Designing a minibinder against SecB

The target is the protein-export chaperone SecB from Fodinicurvata: MNDTTPGTTPGASPAGANPQDQQQGGREAPVTVHVQYLKDLSFESPNAPTILTNTGQSPNLDIQLNVGARPLQDRIYEVVLNLKVTAKQKTEQEERTAFMVELEYAGVVTVGQVVPDERVEQVLLIDCAAMLFPFARRAVADTTREGGFPPVLINPVDFVQLYRQRKAREAAASGDGQEGNGASTGNGENQQS

The starting binder: GRIRVEVSVDSDDPDAGVSALVLRLPLDEDDPSVLDRVRIPELGPGEREAAVLPLPDDEPSTVRVRFRIRLGARPARLRVRIRVRYL

Predicted structure:
């Protein structure tokens, strides 16, 4: 898995001449990851440290996740997870933002020819997204810890269901795929504001 | 190719600081080696700095940014932005 030609090597398009990759014992893997990285991070703590010393109530979390992919070359894509976490703390008189983290976590991948063209989108938005998500989750936890808050741990996401909801929305306009797509379940008060 | 990382800080606390370490790591999570690194020294409010890290195309990698936030004792607003561009 590690034969990287995506955008990293400008002239390295296919004429590159290093023949070693094709014959590794049927290496038509559906996905090859070339690089993954934090693409963008914004952390904001508008009321620290005052919010940390206040009522002792745990904040409510709102977590939004979006997945996208863009082509770089034939069969080479950048998959990006956009993850936004907003923590709000409610007092008896007002609700204040404790912190906000927004990040993009990216991976550059090649989708092997074993994957038919019509299934490439599924591979990107399900398989690749699921592969990248733990790293985005870690980045959120690390960021919130460095910001002086207990680290936020996001529940696992069902990317198959997220993809199905997206396709149903596109095909039938049923609109049933509201969020909550697993990112906020089970974590006590990490629902909306 | 290469990776350009830019860090910026905004805060009401003049003593606030943010430093960052950019690491290039193997894709294999069990491999503890560090393939490359570059450091952004501590920045105060209103400061920004960029660092560049080479990215060999034949070494699949994870690029991680670790940062540290330092705040003073008094209440302050803090904003940290990190942008990474693959060139």
């Amino acid at each position: 898995m590690n034969d990287t030609t995506p955008g990293t090597t400008p002239g390295a398009s296919p004429a590159g001449a290093n023949p070693q990759d094709q014959q590794q014992g049927g290496r038509e893997a559906p996905v090859t990851v070339h690089v993954q990285y934090l693409k963008d991070l914004s952390f904001e703590s508008p009321n620290a440290p005052t919010i940390l010393t206040n009522t002792g109530q745990s904040p409510n979390l709102d977590i939004q996740l979006n997945v996208g992919a863009r082509p770089l070359q034939d069969r080479i894509y950048e998959v990006v997870l956009n993850l936004k976490v907003t923590a709000k703390q409610k007092t008896e008189q007002e609700e204040r933002t404790a912190f906000m983290v927004e990040l993009e976590y990216a991976g550059v991948v090649t989708v092997g020819q074993v994957v038919p063209d019509e299934r490439v989108e599924q591979v990107l938005l399900i398989d690749c997204a699921a592969m990248l998500f733990p790293f985005a989750r870690r980045a959120v936890a690390d960021t919130t810890r460095e910001g002086g808050f207990p680290p936020v741990l996001i529940n696992p996401v069902d990317f198959v269901q997220l993809y199905r909801q997206r396709k149903a929305r596109e095909a039938a306009a049923s609109g049933d795929g509201q969020e909550g797509n697993g990112a906020s379940t089970g974590n006590g008060e990490n629902q909306q504001s | 190719g290469r990776i350009r990382v830019e860090v910026s800080v905004d805060s009401d606390d003049p003593d606030a600081g943010v430093s960052a370490l950019v690491l290039r790591l193997p894709l294999d999570e069990d491999d503890p080696s560090v393939l490359d690194r570059v450091r952004i020294p501590e920045l105060g409010p209103g400061e920004r700095e960029a660092a560049v890290l080479p990215l060999p195309d034949d070494e699949p990698s994870t690029v991680r940014v670790r940062f540290r936030i330092r705040l003073g004792a008094r209440p302050a607003r803090l904003r940290v932005r990190i942008r990474v561009r693959y060139l």

All structures and binding effects described here are computed predictions, and none has been measured.

1. Q: What does A76V do in a binder loop? A: The variant is far less likely to bind, by the model. A76 makes a backbone hydrogen bond with target A48, while valine only grazes target E44 and S45. Binder L78 and V80 also lose their backbone bonds to the target, so the branched side chain may disturb the neighbouring strand pairing. The starting design remains the parent.

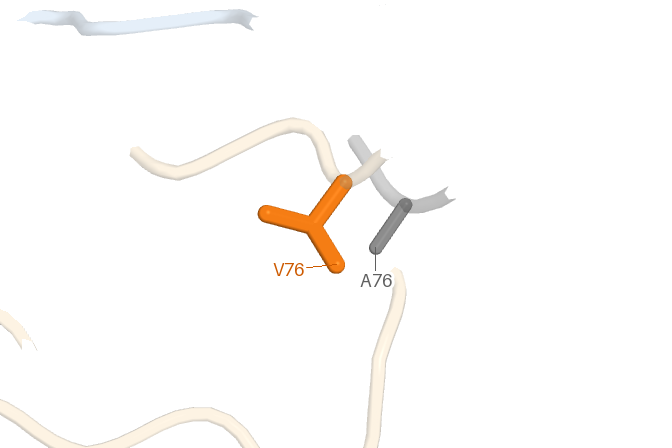
A76V, with the old binder laid onto the new pose and no target residue near enough to draw; close-ups show old side chains gray, new ones orange and target residues blue. The close-ups each come from a single predicted structure, whose polar contacts are dashed; some don't hold up in repeat predictions, and the text doesn't count them.

2. Q: What about F67R, I69L, R79V and Y86R together? A: This set is far inferior by the score, and the model cannot place the binder reliably. In the parent, binder F67 rests against target L41, T143 and E146, and binder Y86 against target Y37. Trading both rings for charged arginines plausibly costs hydrophobic contact, though no mutation can be singled out.

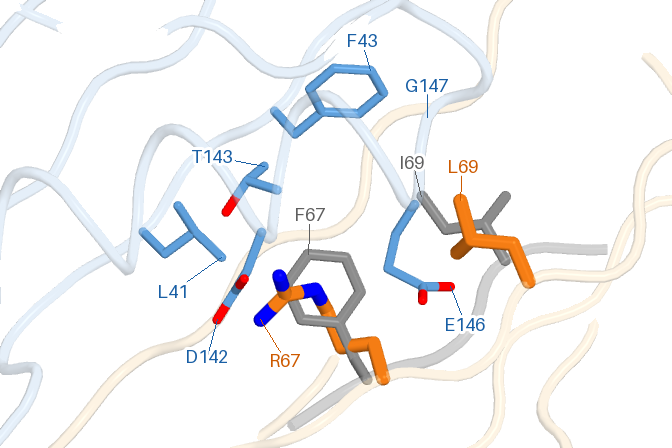
F67R and I69L, laid onto the parent's pose, with target L41, F43, T143 and E146.

3. Q: How does I69V fare in the binder's fifth strand? A: By the model, it is much less likely to bind. Isoleucine reaches the ring of target F43, whereas valine, one carbon shorter, merely brushes target E146. A new hydrogen bond from binder R79 to target S42 apparently cannot replace that hydrophobic contact.

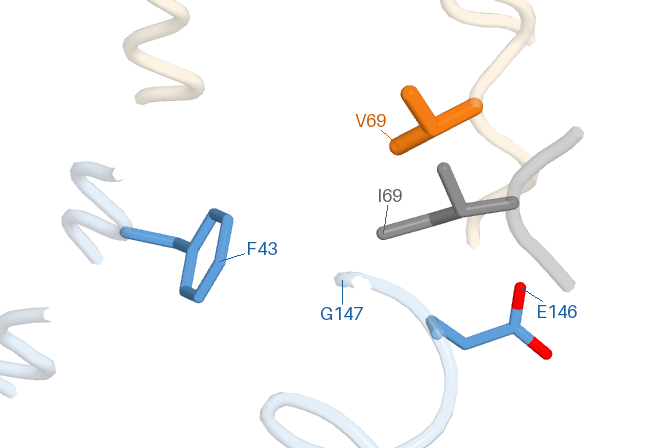
I69V with target F43, E146 and G147.

4. Q: And I69T, at the same position? A: It is inferior by the score, though by a smaller margin. Threonine also loses target F43, but it hydrogen-bonds to the backbone of target E146, which may soften the loss. Both results suggest that this position needs enough length to reach the ring, and I69 stays.

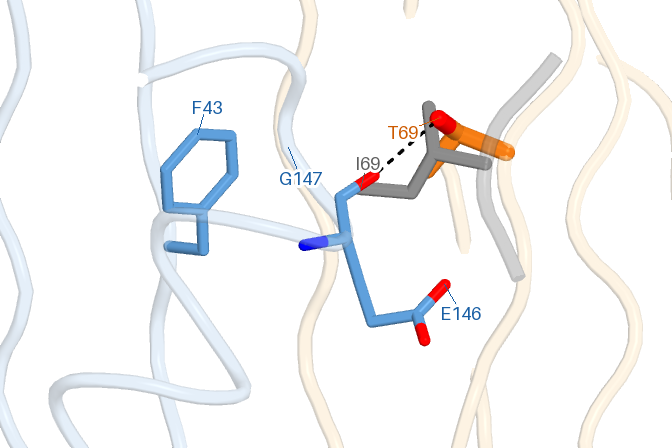
I69T with target F43, E146 and G147.

5. Q: What happens with R79N and I82L in the sixth strand? A: The model finds the pair far less likely to bind and gives no dependable pose. Binder R79 only skims target F43 and E44, while binder I82 lies against target L41 and pairs with its backbone. Leucine favors strands less than isoleucine does, which might matter, but either mutation could be responsible.

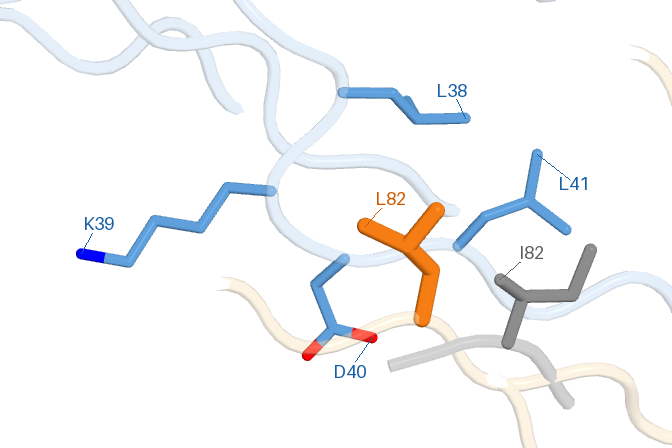
I82L with target L38, K39, D40 and L41.

6. Q: How do D57E, R66N, R79P and R83E combine? A: The variant is far inferior by the score, and its placement is uncertain. None of the original residues makes a close, favorable contact with the target. Proline is a suspect because it lacks a backbone NH and can distort a pairing strand. However, every variant that has replaced binder R79 has lacked a reliable pose, so the arginine itself may matter.

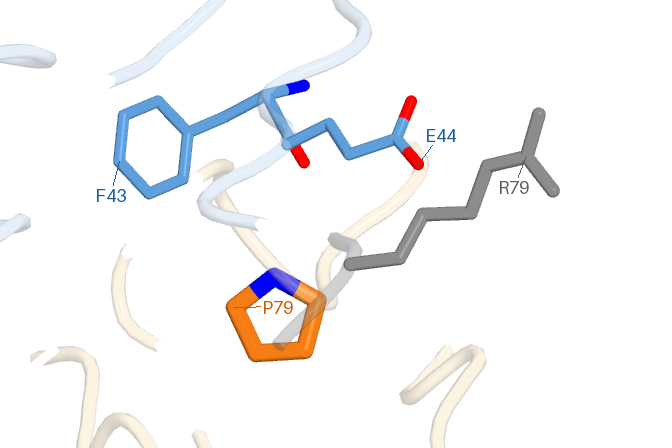
R79P, laid onto the parent's pose, with target F43 and E44.

7. Q: What comes of P56N, V63G, V80W and V84S? A: Binding is much less likely, by the model. Binder position 56 stays clear of the target, and G63 keeps its backbone bond to target Q36 but gives up packing against target Y37. Binder W80 reaches target F43 and T143, while binder I69 loses F43, perhaps crowded out. Binder S84 adds a hydrogen bond to the backbone of target L38, but the parent is unchanged.

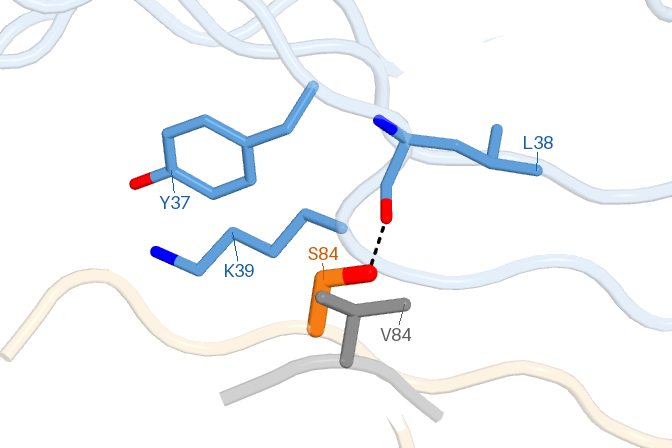
V84S with target Y37, L38 and K39.

8. Q: What do L71Y and L78F do? A: The variant is superior by the score and becomes the parent. In its loop, binder L71 has no lasting target contact, but tyrosine lies against target A48, L52 and G147 and hydrogen-bonds to the G147 backbone. Binder F78 retains leucine's contacts with target F43 and S45, and binder V80 now meets F43 too. The tyrosine's reach is an appealing explanation, although neither mutation is tested alone.

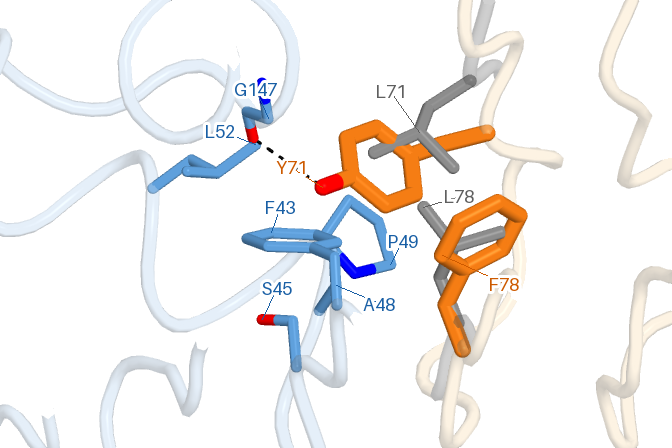
L71Y and L78F with target F43, A48, L52 and G147.

9. Q: How does this parent respond to P60M, R64D, A73L and F78W? A: The result is far less likely to bind, by the model. Binder W78 keeps the backbone bond to target S45 but no longer sits against target F43, and binder I69 and Y71 lose contacts with target E146 and G147. Tryptophan may be too bulky here. Binder D64 also brings a negative charge near target D142, while positions 60 and 73 make little contact before or after.

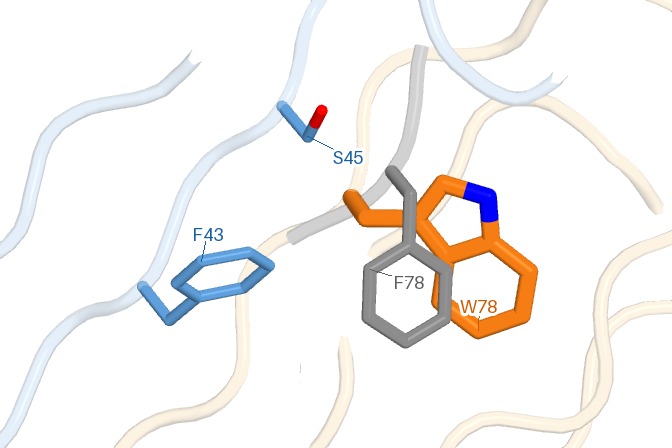
F78W with target F43 and S45.

10. Q: What follows from R64Q and R77Q? A: The variant is about level with the parent by the score, and is not kept. Binder Q64 removes a positive charge near the positive target R138. Binder Q77 still touches target P46 but loses the salt bridge to target E44, which binder R79 takes over. These effects may cancel, or each may be small.

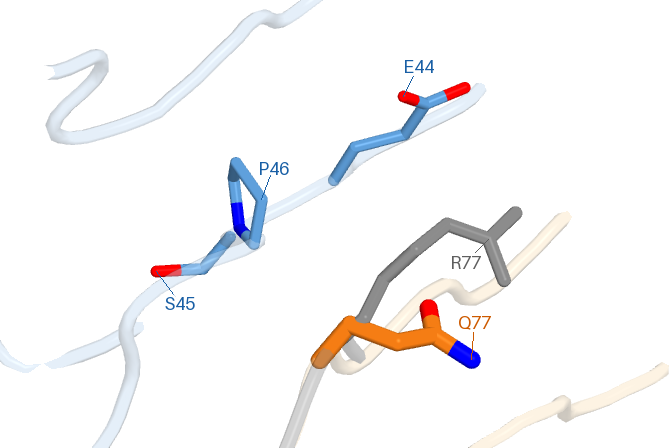
R77Q with target E44, S45 and P46.

11. Q: What is the effect of V80A? A: The model makes it less likely to bind. The backbone bond to target F43 survives, but alanine no longer packs against the ring. As at binder position 69, a shorter side chain seems to leave F43 poorly covered, so V80 stays.

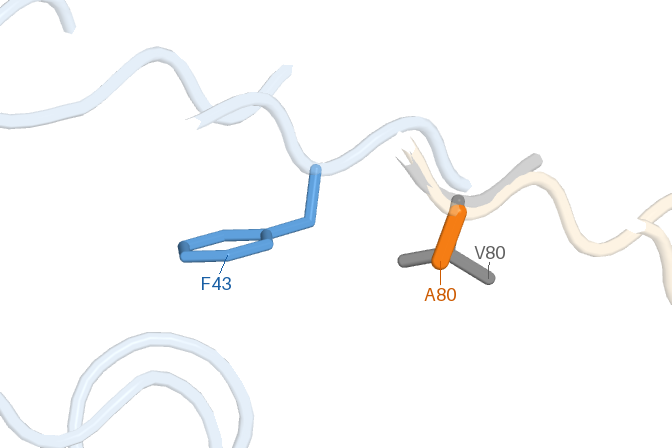
V80A with target F43.

12. Q: How about L55I in the binder's fourth strand? A: It is superior by the score and is carried forward. Both side chains touch target V35. Elsewhere, binder I3 gains contact with target Y37, and binder R77 loses its salt bridge to target E44. These shifts do not clearly explain the gain.

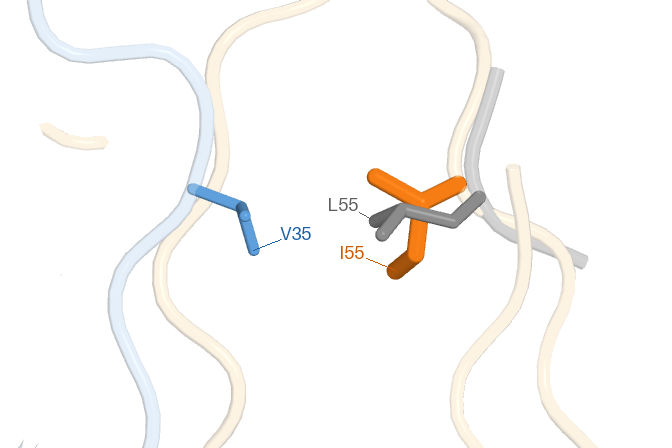
L55I with target V35.

13. Q: What if I55L is combined with T62I, R74E and V84T? A: This variant is more likely to bind, by the model, and becomes the parent. Binder I62 keeps threonine's contact with target Q36 and adds a hydrophobic one with F135. Binder T84 still lies against target Y37 and K39, and adds a hydrogen bond to the L38 backbone while keeping valine's strand-friendly branching. The restored L55 touches target V35, and E74, like the arginine before it, hardly meets the target. Binder I62 and T84 are plausible contributors, but neither is isolated.

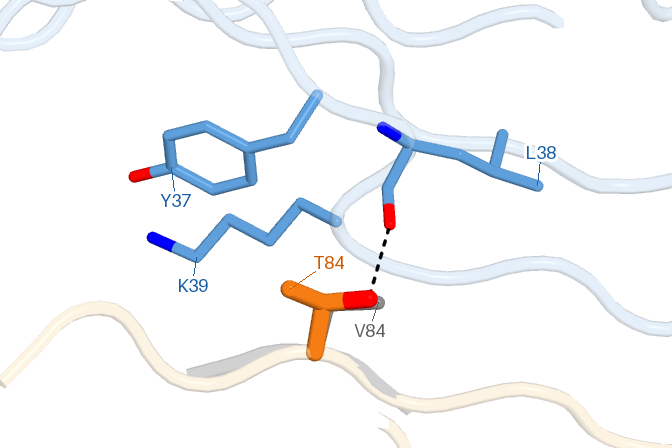
V84T with target Y37, L38 and K39.

14. Q: What do L27M, L55F, A76T and F78Q bring? A: By the score, the variant is inferior, and it is set aside. Binder M27 adds target V35 to its contacts with V33 and Q36, and binder F55 still touches V35. However, binder T76 loses the backbone bond to target A48, as valine did, and the polar Q78 no longer packs against target F43. Those losses may outweigh the extra contact.

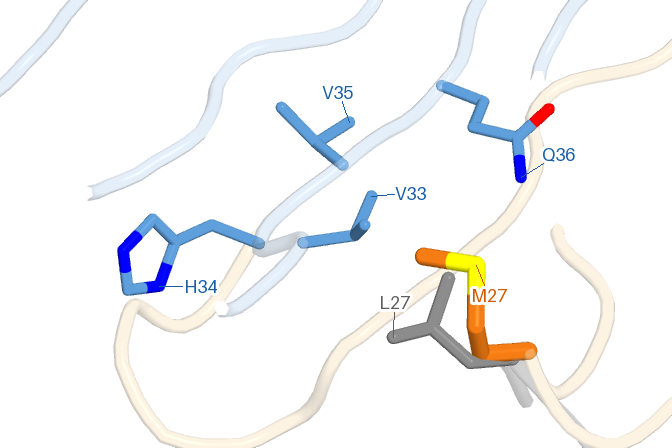
L27M with target V33, H34, V35 and Q36.

15. Q: What does the charge reversal R64E do? A: The variant is about as likely to bind as the parent, by the model, and is not kept. Glutamate turns a like-charge encounter with target R138 into a salt bridge, but binder V63 and Y86 lose contact with target Y37, and Y86 with V35 too. The losses may offset the bridge, or this charge may matter little, as the glutamine result also allows.

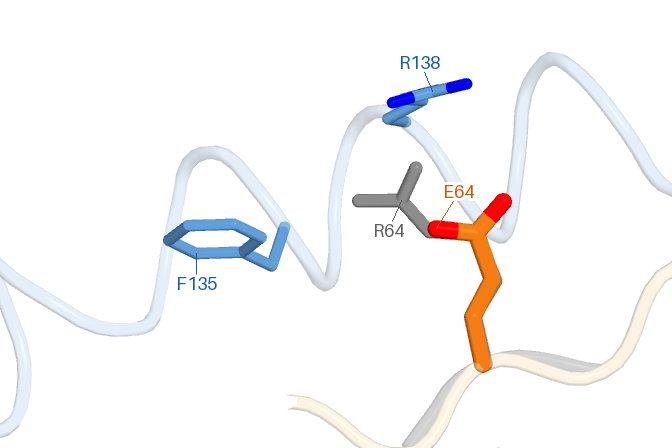
R64E with target F135 and R138.

The best design overall is variant 13, which carries T62I, L71Y, R74E, L78F and V84T. By the model, it is far more likely to bind than the starting design, and its interface is predicted with confidence.

Its sequence: GRIRVEVSVDSDDPDAGVSALVLRLPLDEDDPSVLDRVRIPELGPGEREAAVLPLPDDEPSIVRVRFRIRYGAEPARFRVRIRTRYL

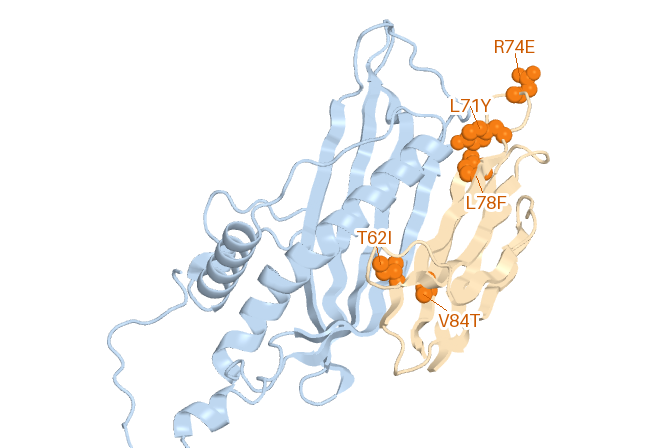
The final complex, with the target pale blue, the binder pale orange and side chains that differ from the start as orange spheres.

What does SecB want from a binder? The predictions favor backbone pairing along the target strand residues from H34 to S45, through binder positions 61, 63, 78, 80, 82 and 84. They also favor hydrophobic cover for target F43, supplied by binder I69, F78 and V80, with the single mutations at 69 and 80 giving the clearest evidence. Alanine suits position 76, where the backbone bonds to target A48.

Support for other positions comes from grouped mutations and is less certain. The favored design has aromatic rings at 67 against target L41 and T143, at 71 against A48 and G147, and at 86 against Y37. It also has isoleucine at 62 against target F135, and threonine at 84 bonding to the target backbone.

The predictions argue against shortening 69 or 80 and against branching at 76. More tentatively, they disfavor tryptophan at 78 or 80, glutamine at 78, glycine or proline in the pairing strands, and replacing R79. Adding a salt bridge to target R138 brings no predicted benefit on its own.